# Reading mutations in a minibinder against a periplasmic heavy metal sensor

How does a small protein cover an oily surface that is interspersed with charges? This site, on a periplasmic heavy metal sensor from a Verrucomicrobiota bacterium, mixes leucines and aromatic rings with arginines and aspartates. Burying nonpolar groups is generally favorable, whereas taking water from a charged group is costly unless a polar partner replaces it.

Every structure and binding outcome here is computed, and none has been measured.

Target sequence: MGSAKDEMRRNRDPRRFFSNTPDRWQSEMKLTPDQAQKIRPILQQIDDELTNLRALDLRETEGILSRGEDRINAILTPEQRPRLHQTFEQRRQRVRDWLGVNDQEKQP

Starting minibinder, 89 residues: GLIRFKDVRTVEDIIRFAEEHYPRGAEAIRRLLRRSPKGRELIEETIDYYNRLAEENPGMSEREVFQQLMATLRVYVFFNDDYYPEPAQ

A model of the two together, with the target as the first chain:
Amino acid sequence: MGSAKDEMRRNRDPRRFFSNTPDRWQSEMKLTPDQAQKIRPILQQIDDELTNLRALDLRETEGILSRGEDRINAILTPEQRPRLHQTFEQRRQRVRDWLGVNDQEKQP
Amino acid sequence: GLIRFKDVRTVEDIIRFAEEHYPRGAEAIRRLLRRSPKGRELIEETIDYYNRLAEENPGMSEREVFQQLMATLRVYVFFNDDYYPEPAQ
């Protein structure tokens, strides 16, 4: 039976788990339901751009994230923007740590 | 080493594959294992998904499949707290 393969080809994207991040950010940034609804497609676009980018290109990854952040900021109030920036900086640092950019280049 | 992606099943396998194709990627996978309590499960679930994708798309090279796998891990690291958890409260 090829039903799991068929789901992956037709409707299934393993990245769908990432689209649930808005609920957490809604709490942290106190998004209104309207803001959360407008931000969800922006997060999906960030996901799509990161997936289509060549793997592990940090400079372009950070460009995608910065442009996504700018789009989200346009939806947020000035009071909300510092929390978004803090969240994005923490996630940028997580990606940098994962890729080893902030290691003090201790590779042989 | 002619490790085919079809033969990659475990984290150890994908690290060996990565060392041939993208050594910085191999180190990234090692870091995910160290930092994420769910890292092994995440990586092996993703391997299973991309092995199935490669079977359905024989025109994709192993390099393309691997690159998409790594891009998916980057998205997990950026977005998903269950696979790269927040510091404890």

Each trial mutates the working design, the best binder so far, and is compared with it.

## Trial 1: Phe78Gly

Q: What does Phe78Gly do in the binder's fourth helix?

A: It ranks worse. Phe78 packs against target Leu65, Phe88, Arg91 and Val95, and its backbone hydrogen-bonds to Arg91. The variant has no reliable predicted placement, probably because glycine leaves this largely nonpolar pocket empty.

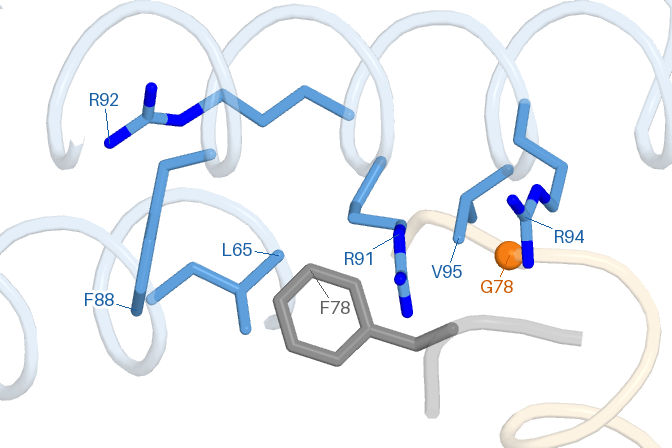
Phe78Gly is overlaid on the earlier pose near target Leu65, Phe88 and Val95, with the old side chain gray, the new residue orange and target residues blue. Only one of the repeated predictions is pictured each time, with dashes for its possible hydrogen bonds; the text counts only contacts that most of the models share.

## Trial 2: Leu32Ser

Q: How does Leu32Ser, in the second helix, fare?

A: Computed binding goes down. Leu32 only grazes target Trp98, yet the serine variant cannot be docked with confidence. So faint a contact explains little, and the leucine may instead support the binder's fold.

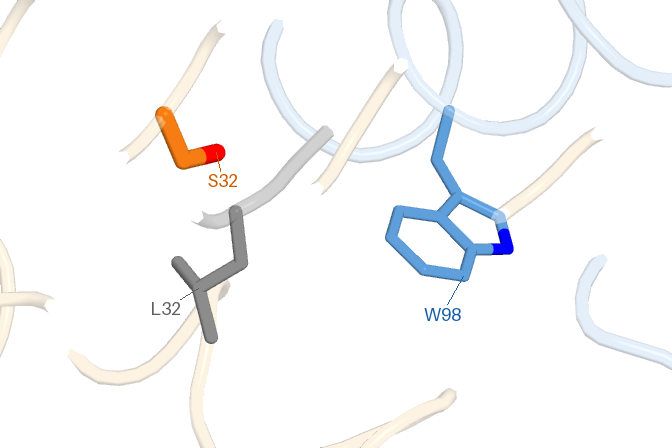
Leu32Ser is shown beside target Trp98.

## Trial 3: Phe78Arg

Q: What happens when Phe78Arg puts a long, charged side chain in the ring's place?

A: Predicted affinity falls, and the binding geometry becomes uncertain. Arginine has bulk, but its charge is probably unwelcome among target Leu65, Phe88 and Val95. Together with the glycine result, this suggests that the pocket needs nonpolar filling.

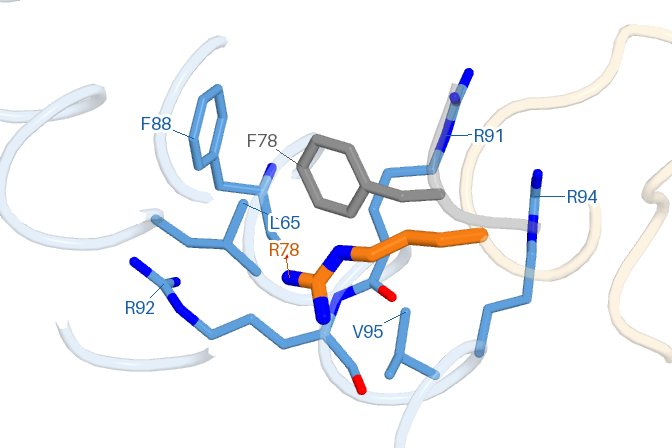
Phe78Arg is laid onto the earlier pose among target Leu65, Phe88, Arg91 and Val95.

## Trial 4: Tyr22Gly

Q: How does the loop mutation Tyr22Gly compare?

A: It is a predicted loss. Tyr22 rests against target Leu56 and hydrogen-bonds to its backbone. Glycine has no side chain for either job, which may be why no dependable complex emerges.

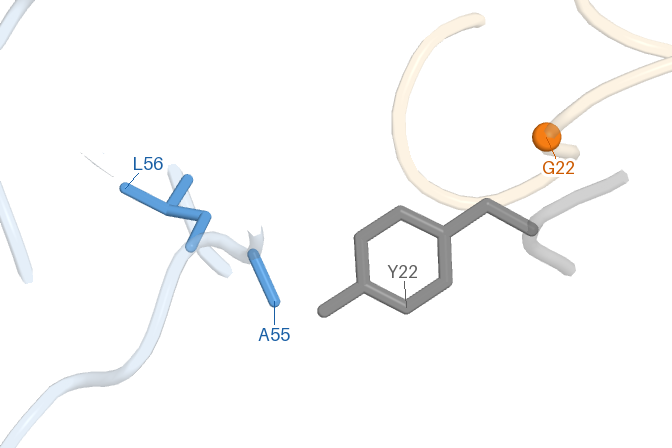
Tyr22Gly appears with target Ala55 and Leu56.

## Trial 5: Arg24Leu

Q: What follows from Arg24Leu in the binder's second helix?

A: The variant ranks worse. Binder Arg24 just brushes target Leu56, Leu99 and Val101. Leucine might seem suited to such neighbors, but its pose is unresolved, and the contacts do not explain the result.

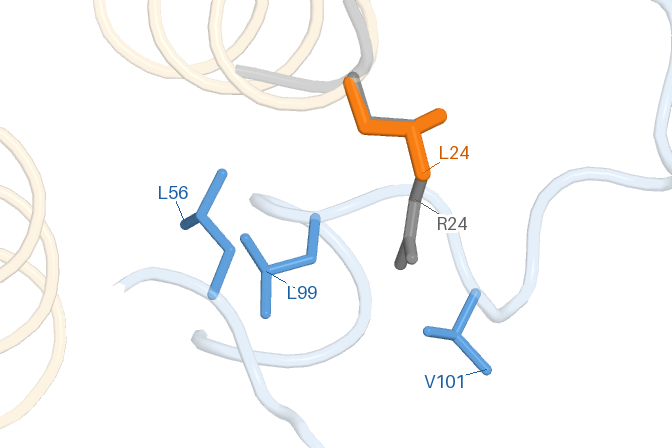
Arg24Leu is superimposed on the earlier pose near target Leu56, Leu99 and Val101.

## Trial 6: Leu32Lys

Q: Where does Leu32Lys rank?

A: It ranks worse than the working design. The light contact with target Trp98 gives way to an uncertain placement. Since both serine and lysine lose here, the position plausibly needs hydrophobic character.

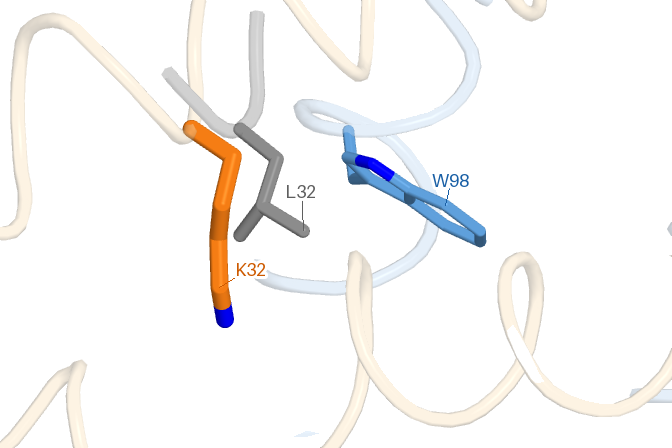
Leu32Lys is laid onto the earlier pose beside target Trp98.

## Trial 7: Gln67Ile

Q: What is the effect of Gln67Ile in the fourth helix?

A: It is predicted to be harmful. Gln67 lies at the edge of contact with target Arg54, and the variant yields no trustworthy pose. A flexible polar side chain may suit this charged rim better than a branched, oily one.

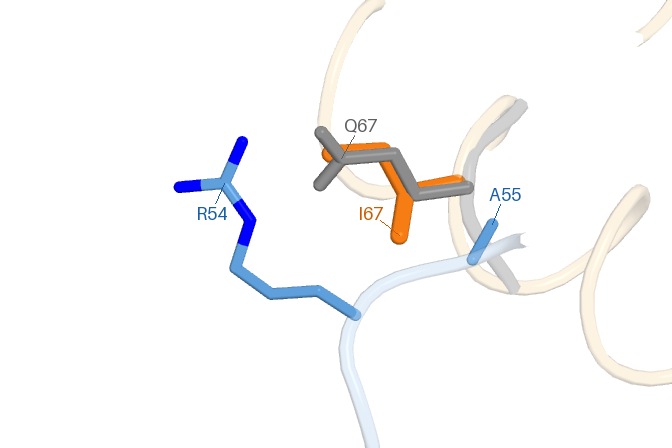
Gln67Ile is overlaid on the earlier pose by target Arg54 and Ala55.

## Trial 8: Asn80Asp

Q: Asn80Asp adds a negative charge to the loop after the fourth helix. What results?

A: Computed binding goes down. Asn80 makes glancing contact with target Phe17, Arg91 and Arg94. Aspartate could in principle pair with an arginine, but the variant is not confidently placed, and the contacts leave the cause open.

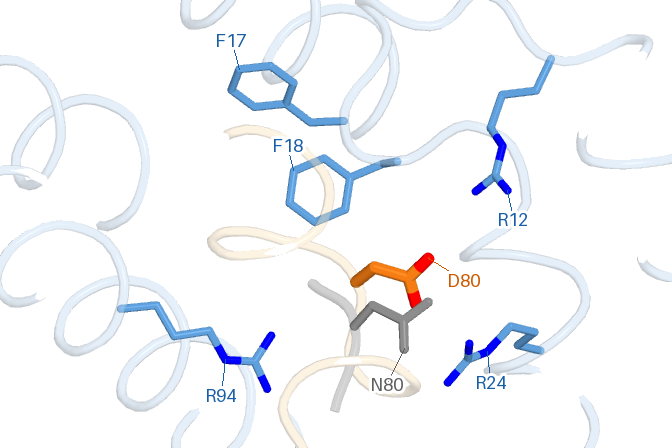
Asn80Asp is shown with target Arg12, Phe17, Phe18, Arg24 and Arg94.

## Trial 9: Tyr49Phe

Q: What comes of removing a hydroxyl from the third helix with Tyr49Phe?

A: Predicted affinity falls. Tyr49 packs against target Pro14, and although phenylalanine keeps the ring, the modelled complex becomes unreliable. The hydroxyl seems to matter, though no hydrogen bond to the target accounts for it.

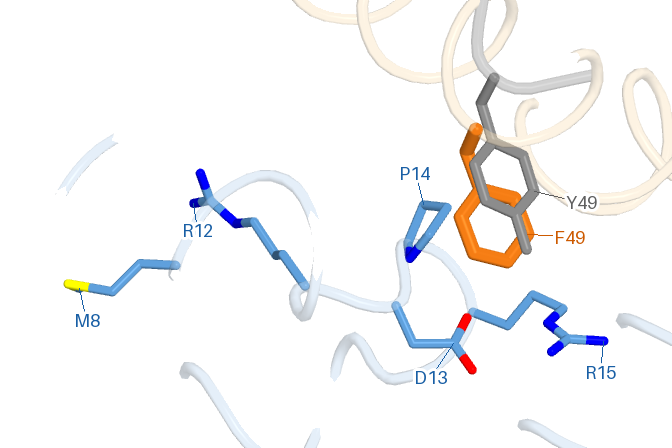
Tyr49Phe appears near target Arg12, Asp13 and Pro14.

## Trial 10: Ala28Val

Q: How does the design respond to Ala28Val in the second helix?

A: The result is a predicted loss. Ala28 lies against target Trp98 and hydrogen-bonds to it through the binder's backbone. The variant has no clear docking position, perhaps because valine's extra bulk prevents that close approach.

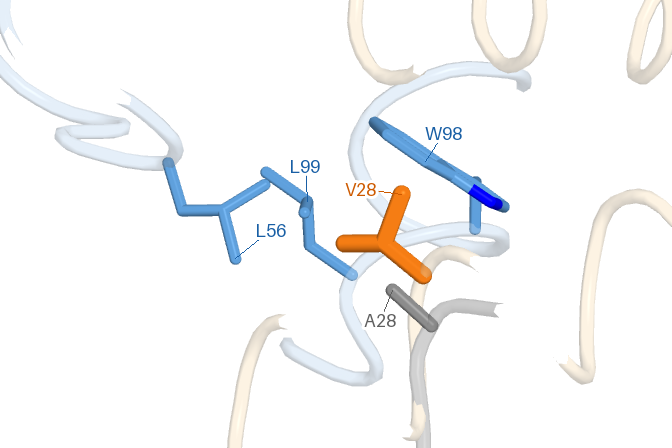
Ala28Val is set on the earlier pose near target Leu56, Trp98 and Leu99.

## Trial 11: Glu86Lys

Q: What does the charge reversal Glu86Lys do in the binder's tail?

A: It ranks worse. Glu86 only skims target Arg94, and the lysine variant's placement is doubtful. Repulsion from this arginine-rich part of the target is a possible cause.

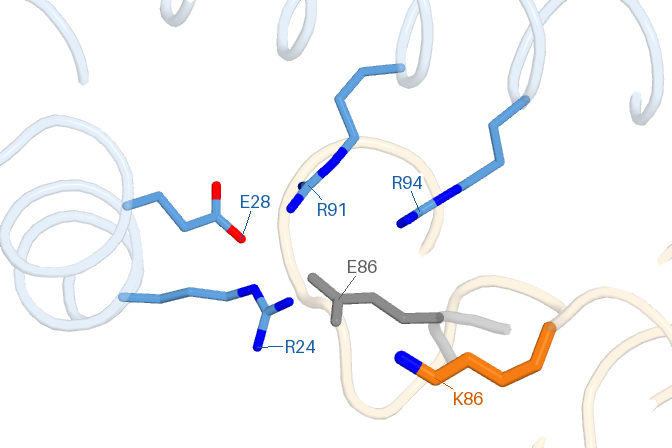
Glu86Lys is overlaid on the earlier pose with target Arg24, Glu28, Arg91 and Arg94.

## Trial 12: Val77Trp

Q: How does Val77Trp fare in the fourth helix?

A: It is predicted to be harmful. Val77 nestles against target Arg94, Val95 and Trp98, with its backbone hydrogen-bonded to Arg94. No convincing pose is found for tryptophan, which is probably too large for the space.

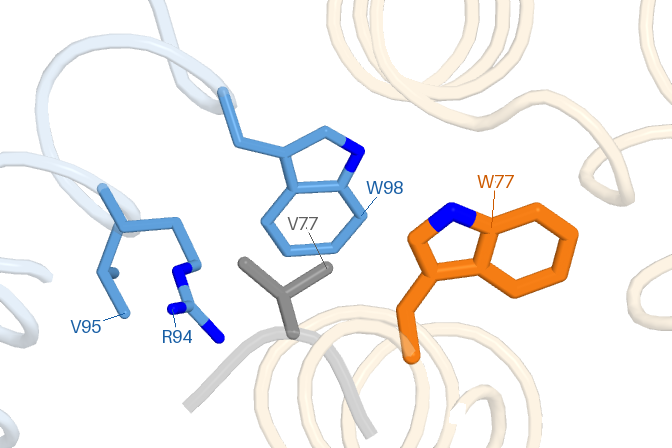
Val77Trp is laid onto the earlier pose among target Arg94, Val95 and Trp98.

## Trial 13: Ala71Gly

Q: What happens when Ala71Gly takes a methyl group from the fourth helix?

A: Computed binding goes up, and Ala71Gly joins the working design. Ala71 packs against target Thr51, whereas glycine hardly reaches Leu50 or Thr51. Binder Val75 now meets target Thr51 and binder Phe78 meets target Leu50, although binder Arg74 loses its hydrogen bond and packing with target Thr61. Glycine usually destabilizes a helix, but here the extra room may let its neighbors settle closer to the target.

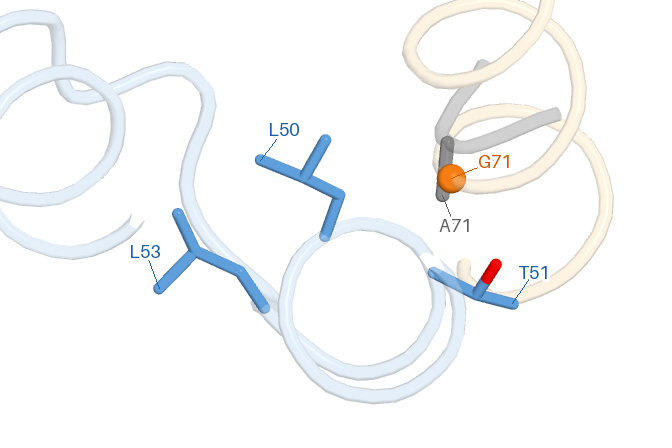
Ala71Gly is shown with target Leu50, Thr51 and Leu53.

## Trial 14: Val75Ala

Q: What does Val75Ala do one helical turn along?

A: It brings a large predicted gain and is carried forward. Val75 contacts target Asp47, Leu50 and Thr51, while alanine keeps only Leu50. Elsewhere, binder Arg74, Phe79 and Asn80 gain packing with target Thr61, Leu43 and Phe17, respectively, and the salt bridge from binder Arg35 to target Asp97 is lost. Alanine is smaller than valine and favors helices more, so it may seat this whole segment better.

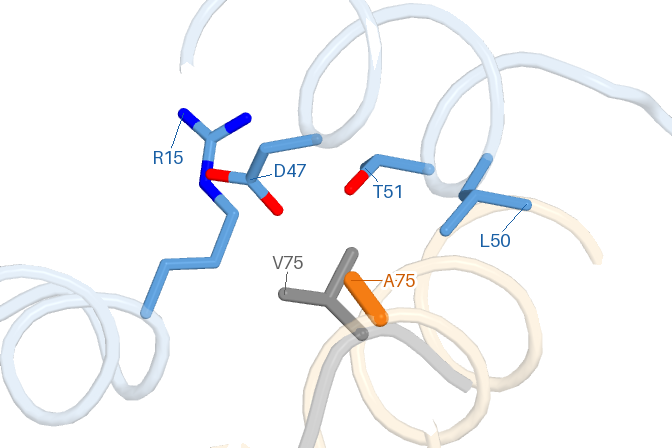
Val75Ala appears beside target Asp47, Leu50 and Thr51.

## Trial 15: Glu45Gln

Q: Glu45Gln neutralizes a charge in the third helix. How does it compare?

A: Predicted affinity rises, so the mutation is kept. Glu45 forms a salt bridge with target Arg16, which glutamine merely brushes. Meanwhile, binder Arg35 regains its bridge to target Asp97, and binder Tyr83 packs against and hydrogen-bonds to the same aspartate. Binder Asp81 stops packing against target Arg24. The gains may outweigh the losses, though how the mutation produces them is unclear.

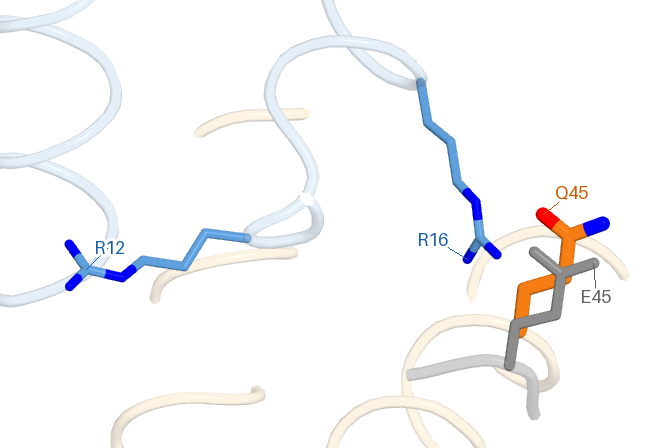
Glu45Gln is shown with target Arg12 and Arg16.

## Trial 16: Arg31Leu

Q: What is the effect of Arg31Leu in the second helix?

A: It ranks far worse and is not kept. Arg31 lies against target Trp98 and hydrogen-bonds to its backbone. Leucine's side chain cannot make that bond, which may explain why the variant has no credible pose.

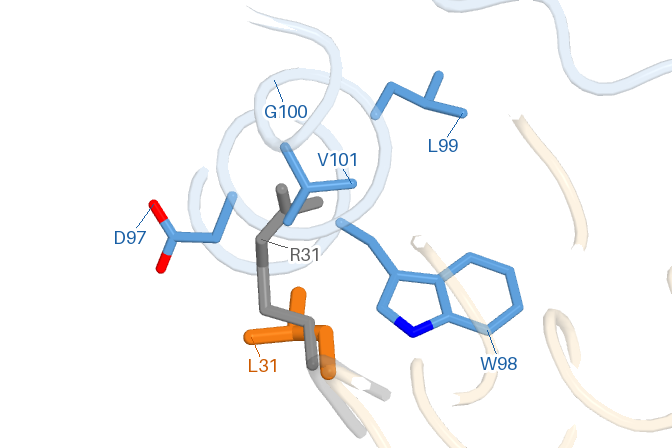
Arg31Leu appears near target Asp97, Trp98 and Leu99.

## What this target wants

The best design carries Ala71Gly + Val75Ala + Glu45Gln. It ranks far better than the start, and its interface is confidently predicted.

Final sequence: GLIRFKDVRTVEDIIRFAEEHYPRGAEAIRRLLRRSPKGRELIEQTIDYYNRLAEENPGMSEREVFQQLMGTLRAYVFFNDDYYPEPAQ

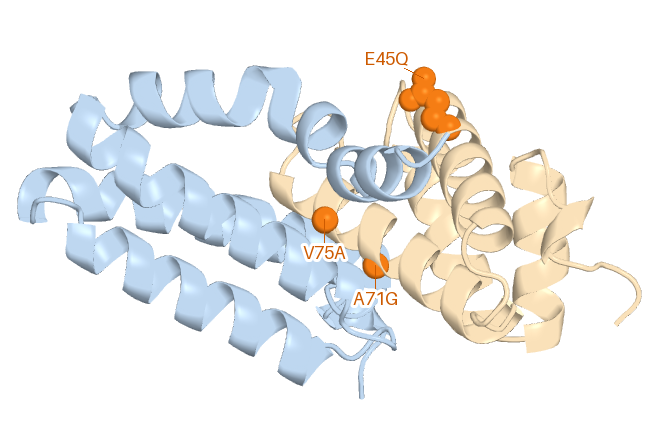
The final complex shows the target in pale blue, the binder in pale orange and the side chains that differ from the start as orange spheres.

The predictions favor a nonpolar core on the binder's fourth helix. Binder Phe78 fills the pocket around target Leu65, Phe88 and Val95, with a compact Val77 beside it. Binder Phe79 covers target Phe18, Leu43 and Ile46, and binder Arg74 hydrogen-bonds to the target backbone, though neither is tested by mutation. Facing target Leu50 and Thr51, small residues are preferred: glycine at binder position 71 and alanine at 75.

Around that core, the models favor side chains that both pack and hydrogen-bond: binder Tyr22 at target Leu56, and binder Arg31 at target Trp98, where a small binder Ala28 also fits. Binder Asp81 and Arg35, both untested, pair with the target's arginines and Asp97, respectively, while neutral glutamine is preferred to glutamate at binder position 45.

On the binder, the predictions disfavor emptying or charging position 78, enlarging 28 or 77, making 32 polar, and putting the tested aliphatic residues at 24, 31 or 67. They also favor keeping Tyr49, Asn80 and Glu86 over the replacements tried, so a light contact is no assurance that a residue can be changed freely.